# A helical minibinder on a YbaB/EbfC family protein

The starting design is a 66-residue minibinder, two helices joined by a loop, set against a YbaB/EbfC DNA-binding family protein from Gandjariella thermophila.

Target sequence: MPSSGPDDMERQIDQWAAQVHDKARRYQELKEDLAAISSTATAANGAIKVTVGASGLLTNLELTEDVRTMRAHYLAAQIMDAIRKAQSTLGAQVTELMQQRVGEDTQSIAVVAANYARQFPQPDEQDEGRVADNDGILDSLRGSATRRSP

Starting binder: MIKEKIEKLFKAAERFYRIADELSEYFEEYNDETINVFRFIARYEIEEAKKKFDKFFKEDEEDEEE

Predicted complex (target, then binder):
């Protein structure tokens, strides 16, 4: 009983260590993949282009000269719309990378997917020409105000 | 030999925990539950290793305890 066979125990330790090493490597690869995520969306017929990273943080905003003819309120609403569109794709991208790298962690993938869907919902498009009169639009730009809401 | 293999296992588990911690940087202000999932996975590996090889950990801890 005290010795279950040293060879058997050493083999079990080796197998477990190999599994942990492999999982660590795959999660390291996932971290690198997430750092490379760049989700881009446009608005106002391409006059507005935004880019967000895996966290939802705005990393780039491009405006063409066409925005000079837009009313400020409309421009702000279009920027917010582009940001929401870019953010709404993040859940699918992150969970697909997780499936490729660590697909056996199905519960982890499901939790991450649910959290992304909660944080960055798909845009609600009922009437594309309408802009909501809502001061909360600016709060969405940083994402930090959005986190305060949950 | 067995002690060395157990030490390598724990180093691998610690590396995994650190990677899970760094992953949380992508979710920290948005998804506390996601951070917890990654940290839980890593800690679970360490706890299962301890349960399975308790005899070797006892011998090692005896030498370390003061």
């Amino acid at each position: 009983m005290p010795s279950s066979g040293p060879d058997d125990m050493e083999r079990q330790i080796d197998q477990w260590a190999a599994q942990v090493h492999d999982k660590a490597r795959r999660y390291q690869e996932l971290k690198e993949d997430l750092a490379a995520i760049s989700s881009t969306a446009t608005a106002a017929n391409g006059a507005i282009k935004v880019t967000v990273g895996a966290s939802g943080l705005l990393t780039n905003l491009e405006l063409t000269e066409d925005v000079r003819t837009m009313r400020a309120h409309y421009l702000a609403a279009q920027i917010m719309d582009a940001i929401r569109k870019a953010q709404s794709t993040l859940g699918a991208q992150v969970t697909e990378l997780m499936q490729q790298r660590v697909g056996e962690d199905t519960q982890s993938i499901a939790v991450v997917a649910a959290n992304y869907a909660r944080q960055f919902p798909q845009p609600d498009e009922q009437d594309e020409g309408r802009v909501a009169d809502n001061d909360g639009i600016l709060d969405s730009l940083r994402g930090s105000a959005t986190r305060r809401s949950p | 030999m067995i002690k060395e293999k157990i030490e390598k296992l724990f180093k691998a588990a610690e590396r995994f925990y650190r990677i899970a911690d760094e992953l949380s940087e992508y979710f920290e202000e948005y998804n506390d539950e996601t951070i917890n999932v990654f940290r839980f996975i890593a800690r679970y590996e360490i706890e299962e290793a301890k349960k399975k090889f308790d005899k070797f950990f006892k011998e090692d801890e005896e030498d370390e305890e003061e």

The binder's first helix follows a long target helix from E10 to A35. Its loop reaches target S55, N115 and F120, and its second helix returns past target M98, K23 and W16 to M9. All structures and changes in binding described here are computed, not measured.

Each variant is made from the baseline, the best design so far, and compared with it. Replaced residues are always the binder's, and the residues they contact are the target's.

## Along the target's long helix

The first variant is L9→W/R15→K/E22→H/E45→D. L9 rests on target W16, A17 and V20, R15 grazes the same helix, and E22 and E45 form salt bridges with target K31 and K23. The set is expected to hurt. No reliable pose emerges, so crowding by tryptophan and weakened charge pairs remain only possible causes.

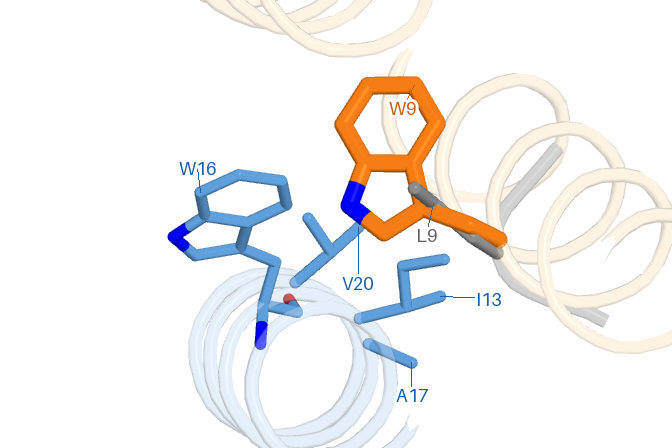
L9→W beside target I13, W16, A17 and V20, with the old side chain gray, the new one orange and target residues blue. Throughout, dashed lines are the polar contacts of just the one model drawn; the description keeps to bonds found in a majority of the models.

E45→N/E48→F removes the acid paired with target K23 and another lying against W16. It is predicted to be harmless but no gain, and the baseline stays. The pose is uncertain, though the result hints that neither glutamate is essential here.

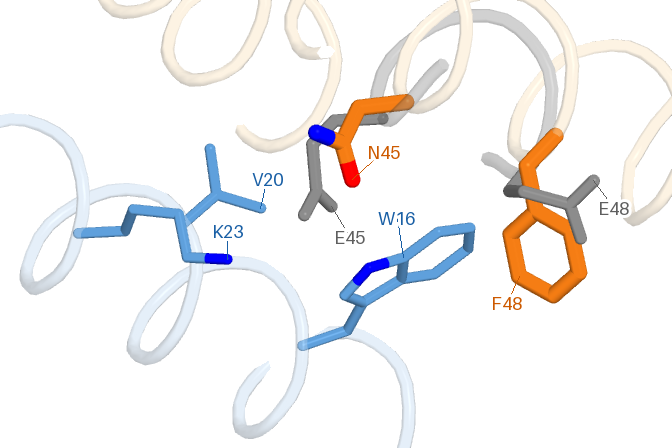
E45→N/E48→F with target W16, V20 and K23.

In L9→M/F16→R, the leucine over target W16 changes along with a ring that covers K23, A24 and Y27. The prediction is that this is harmful. Without a dependable pose the cause is open, but arginine would bring positive charge to a largely nonpolar patch beside a lysine.

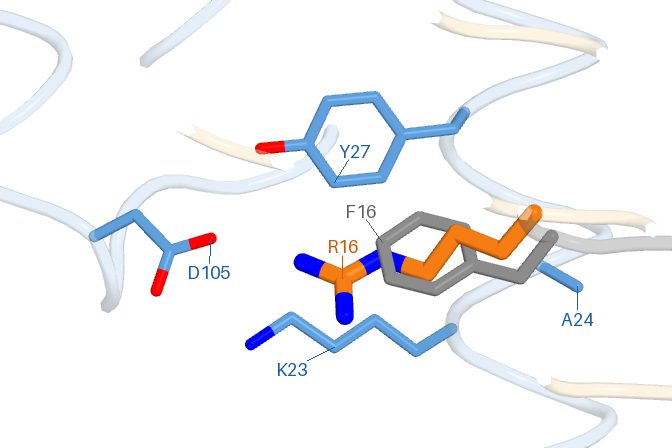
F16→R with target K23, A24, Y27 and D105.

## Around the binder's loop

L23→I/Y30→A alters a leucine against target Y27 and K31 and a tyrosine against S55 and F120. It is expected neither to help nor to hurt, and is set aside. Isoleucine keeps both partners while alanine only brushes S55, suggesting that the ring contributes little.

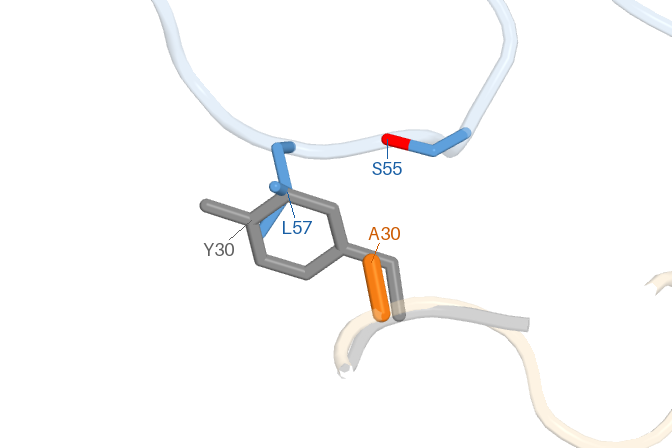
Y30→A with target S55 and L57, the old binder overlaid on the new pose.

Y26→L/Y30→S replaces that tyrosine again, plus one lying on target L34 and A35. This too is predicted to be harmless, without displacing the baseline. Leucine covers the same pair, and serine makes hydrogen bonds involving S55 and Q119. Neither site appears to require an aromatic ring.

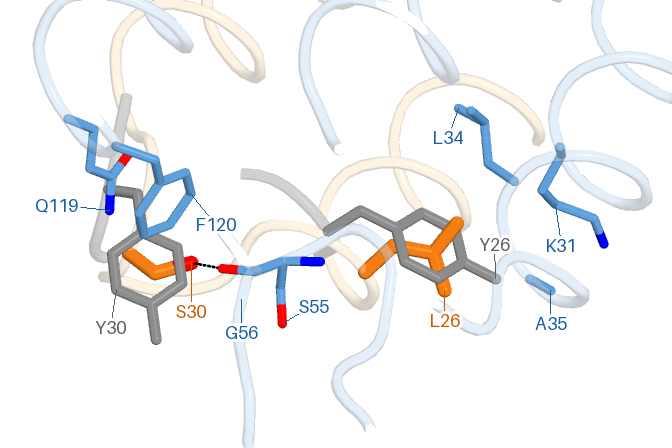
Y26→L/Y30→S with target L34, A35, S55 and Q119.

## From target M9 to H21

A12 touches target V20, while F57 has no lasting partner. A12→E/F57→L is expected to help and becomes the baseline. Glutamate keeps V20 and reaches H21 with a hydrogen bond, whereas L57 stays off the interface. The new bond is the likelier cause, although the two are not tested separately.

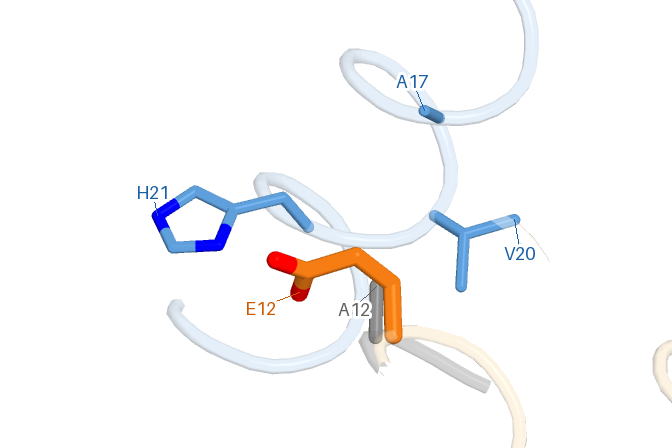
A12→E with target A17, V20 and H21.

A13→W/R15→H changes two residues that only skim target V20 and H21. The pair is predicted to be harmless and is not kept. Tryptophan settles on V20 and histidine stays peripheral, but binder Y30 loses F120 and binder F38 loses Y27, which may offset any gain.

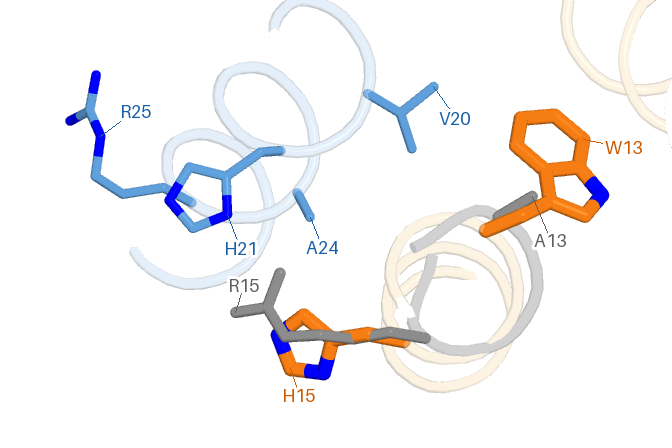
A13→W/R15→H with target V20, H21, A24 and R25.

On the second helix, A49→L/F56→L involves an alanine with no stable contact and a phenylalanine on target M9. The change is predicted to be helpful, and both replacements are carried forward. L49 now meets W16, and L56 lies against M9, I13 and W16. Together the leucines seem to enclose the target's tryptophan more fully.

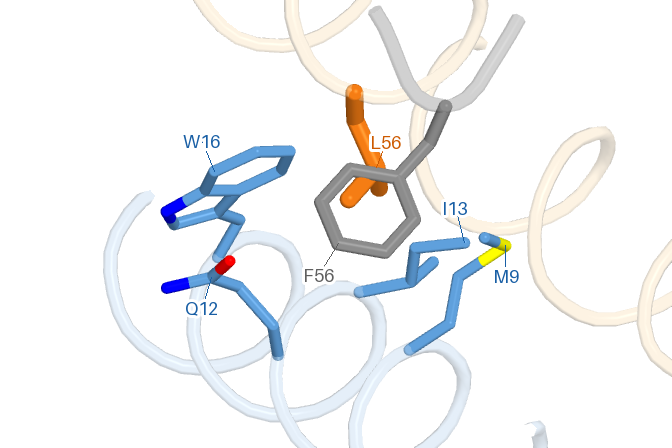
F56→L with target M9, Q12, I13 and W16, the old binder overlaid on the new pose.

## Both ends of the interface

K5 lies along target E10 and pairs with D14, while F27, at the far end, touches L34, A54, S55 and Y116. K5→R/F27→L is expected to help, giving a new baseline. Arginine forms salt bridges with both acids, as its broad guanidinium group allows. L27 retains only L34, but binder F16, A20 and F38 gain contacts, so repacking may share the credit.

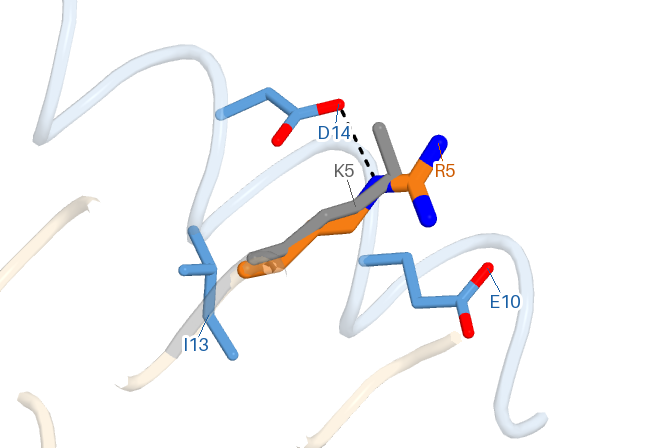
K5→R with target E10, I13 and D14.

T34→V/L49→Y changes a loop threonine just within reach of target N115 and the leucine on W16. It is expected to hurt badly. Valine lies against N115 and Y116, and tyrosine touches W16 and V20 and hydrogen-bonds to Q19. These added contacts do not explain the loss; strain from the larger ring or an unsettled loop might.

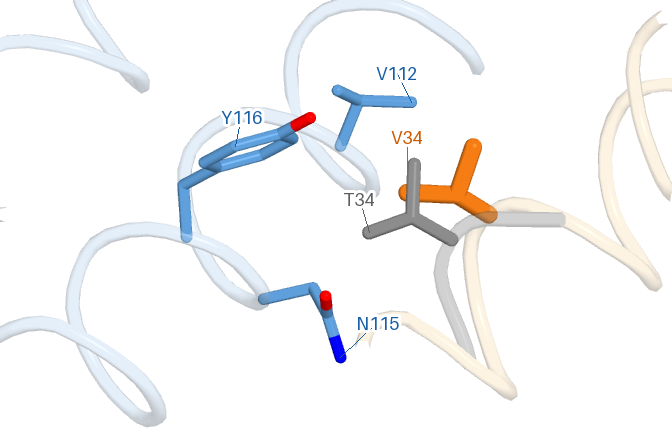
T34→V with target V112, N115 and Y116.

L23→M/L56→D replaces one leucine on target Y27, L30 and K31 and another on M9, Q12 and W16. The variant is predicted to be very harmful, and no trustworthy pose remains. Aspartate is the stronger suspect, since burying a charge among nonpolar groups costs its hydration.

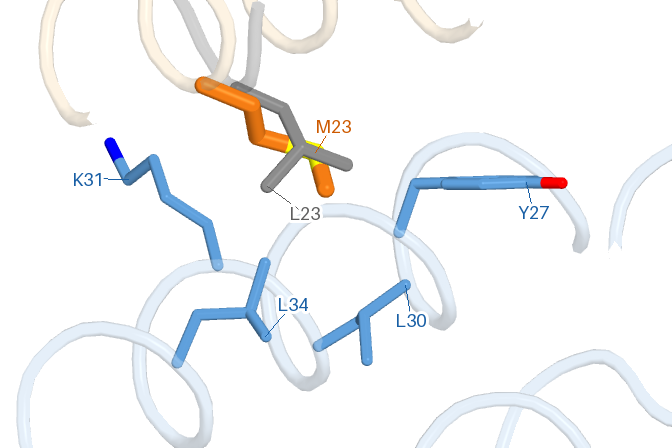
L23→M with target Y27, L30, K31 and L34.

## The centre and the margins

A13→L/L23→I/I35→D/D63→I combines an alanine grazing target V20, the leucine on Y27, L30 and K31, and two residues without a regular partner. The combination is expected to help, and all four enter the baseline. L13 rests on V20, I23 keeps only K31, D35 remains free and I63 skims S3. Better cover of V20 is a plausible reason, though tryptophan there brought no net gain, and a more polar loop may also count.

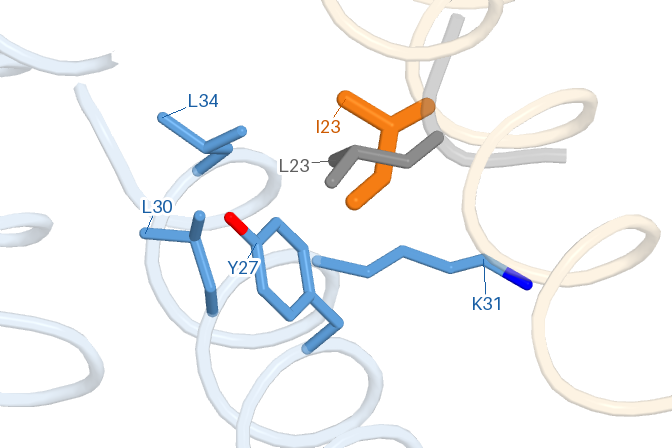
L23→I with target Y27, L30, K31 and L34.

In the loop, E29 brushes target S55 and L57, and N31 brushes Q119. E29→L/N31→D is predicted to be harmless and goes no further. L29 finds Y116 and D31 stays marginal, while binder Y30 leaves S55, G56 and L57. The loop appears to trade one set of contacts for another.

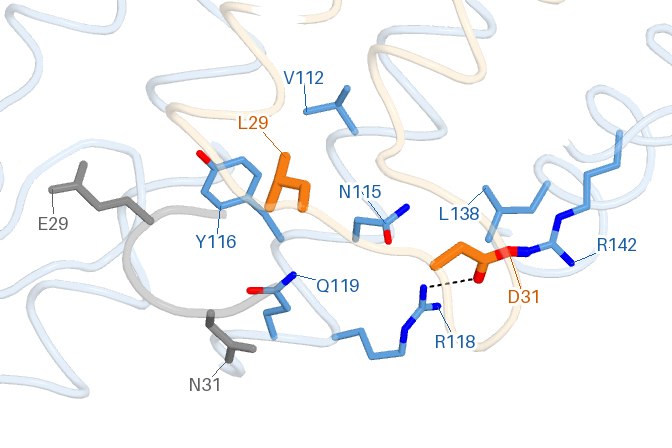
E29→L/N31→D with target N115, Y116, R118 and Q119, the old binder overlaid on the new pose.

M1→Y/D35→L changes a terminal residue that hardly reaches target E10 and an aspartate with no partner. The pair is expected to hurt. Neither gains a contact, and binder F38 loses L30. Position 35 may favor a polar group, which would also fit the earlier gain that included I35→D.

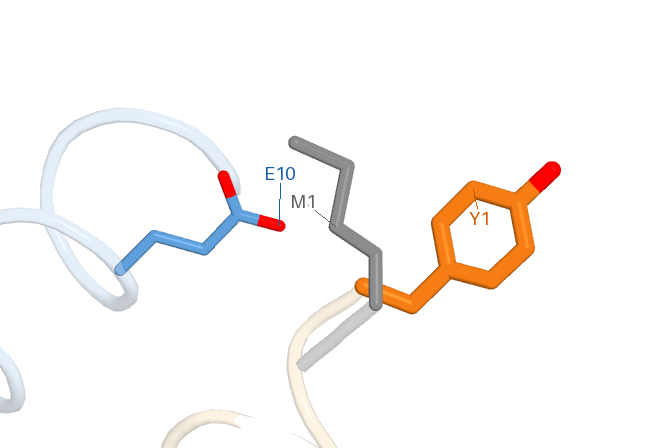
M1→Y with target E10.

L9→F/Y30→H alters the leucine on target I13, W16 and A17 and the tyrosine on S55, G56, L57 and F120. The prediction is a harmless change, leaving the baseline in place. Phenylalanine keeps the same partners and histidine holds none, again suggesting that position 30 carries little weight.

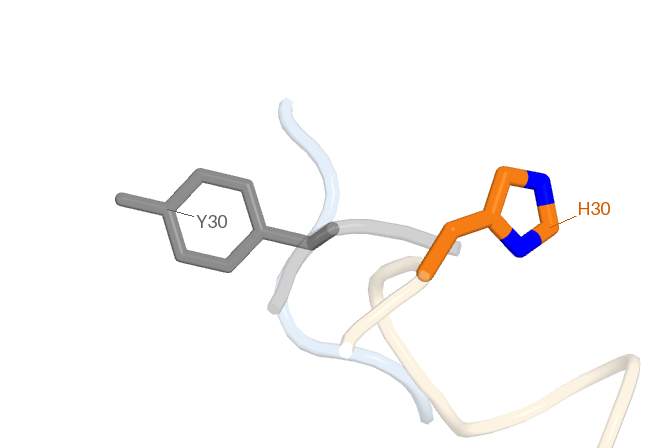
Y30→H, with the old binder overlaid on the new pose and no target residue near enough to draw.

## The second helix and its approach from the loop

E45→R/L49→M replaces the salt-bridge partner of target K23 and the leucine on W16. This is predicted to be harmful. Methionine still touches W16, and arginine pairs with D105 but sits close to the positive K23. Since asparagine was tolerated earlier, repulsion is a likelier cause than the lost bridge, and methionine may contribute.

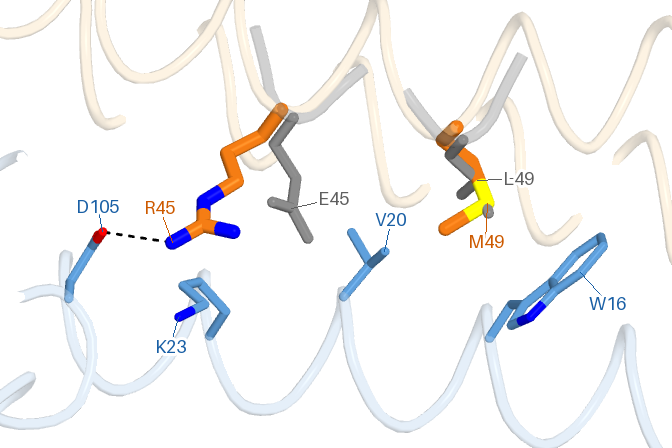
E45→R/L49→M with target W16, V20, K23 and D105.

N31→D/F38→K changes the asparagine near target Q119 and a ring set among Y27, L30, M98 and V112. It is expected to hurt severely. The binder shifts, and neither new residue holds a contact. N31→D has already appeared in a harmless variant, which points to lysine being ill suited to this hydrophobic pocket.

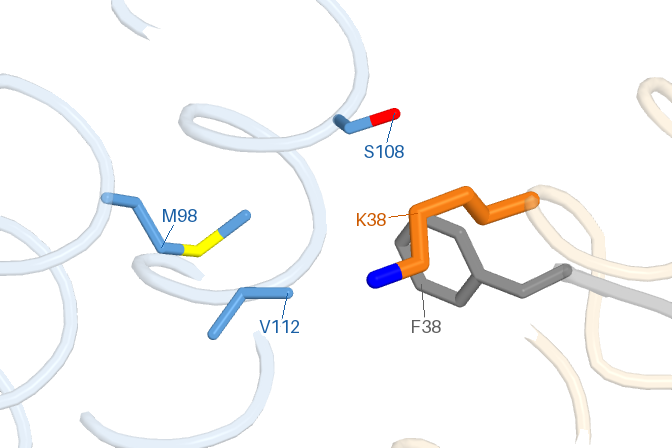
F38→K with target M98, S108 and V112, the old binder overlaid on the new pose.

E29→L/F53→L takes the glutamate skimming target S55 and L57 together with a phenylalanine on I13 and W16. The pair is predicted to be helpful and is kept. L29 lies against N115, Y116 and Q119, L53 preserves both contacts, and the backbone of binder Y30 hydrogen-bonds to R118. Because E29→L gave no gain alongside N31→D, either L53 fits better or that aspartate masked a benefit.

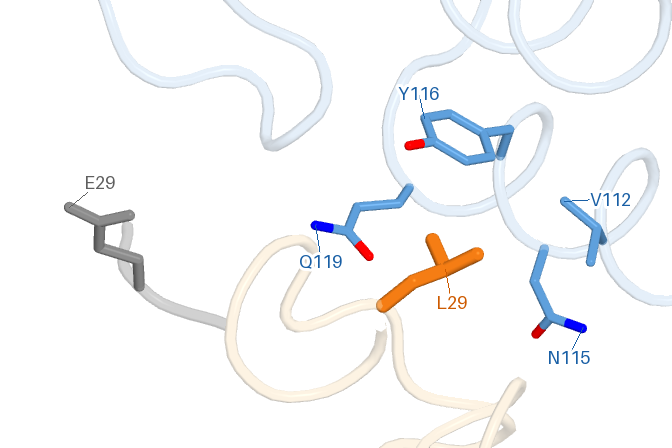
E29→L with target V112, N115, Y116 and Q119, the old binder overlaid on the new pose.

## What the target favors

This last baseline is the best design overall. It is predicted to bind far better than the start, with a confidently modelled interface.

Final binder: MIKERIEKLFKELERFYRIADEISEYLELYNDETDNVFRFIARYEIEELKKKLDKLLKEDEEIEEE

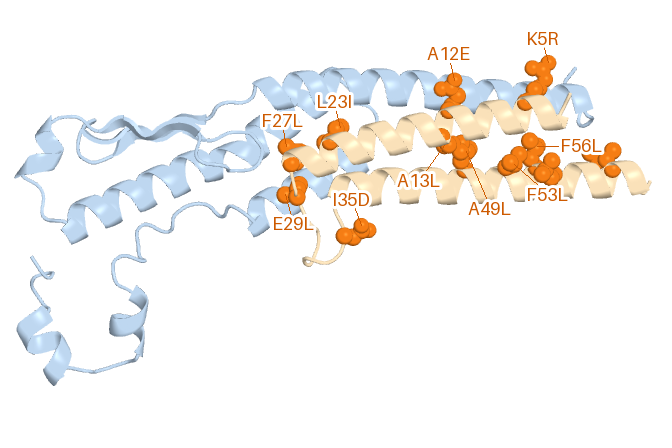
The final complex, with the target pale blue, the binder pale orange and side chains that differ from the start as orange spheres.

The predictions favor a hydrophobic stripe along the target's long helix. Binder leucines 9, 49, 53 and 56 surround target W16, with I13 and M9 alongside, and binder L13 covers V20. Binder F16 lies over target K23, A24 and Y27, while binder F38 occupies the pocket formed by Y27, M98 and V112. Leucine serves at binder position 29, against target Y116, and position 30 tolerates varied side chains.

At the edges, the predictions favor complementary polar groups: binder R5 for target E10 and D14, E12 for H21, and E22 for K31. An acid or a neutral amide at binder position 45 appears acceptable beside target K23.

Most of these inferences come from combined replacements. They argue against charge at binder positions 16, 38 and 56, a positive group at 45, and leucine at the noncontacting position 35. They also advise caution with tryptophan at 9, and with tyrosine at 49 combined with valine at 34, where extra contacts accompany much weaker predicted binding.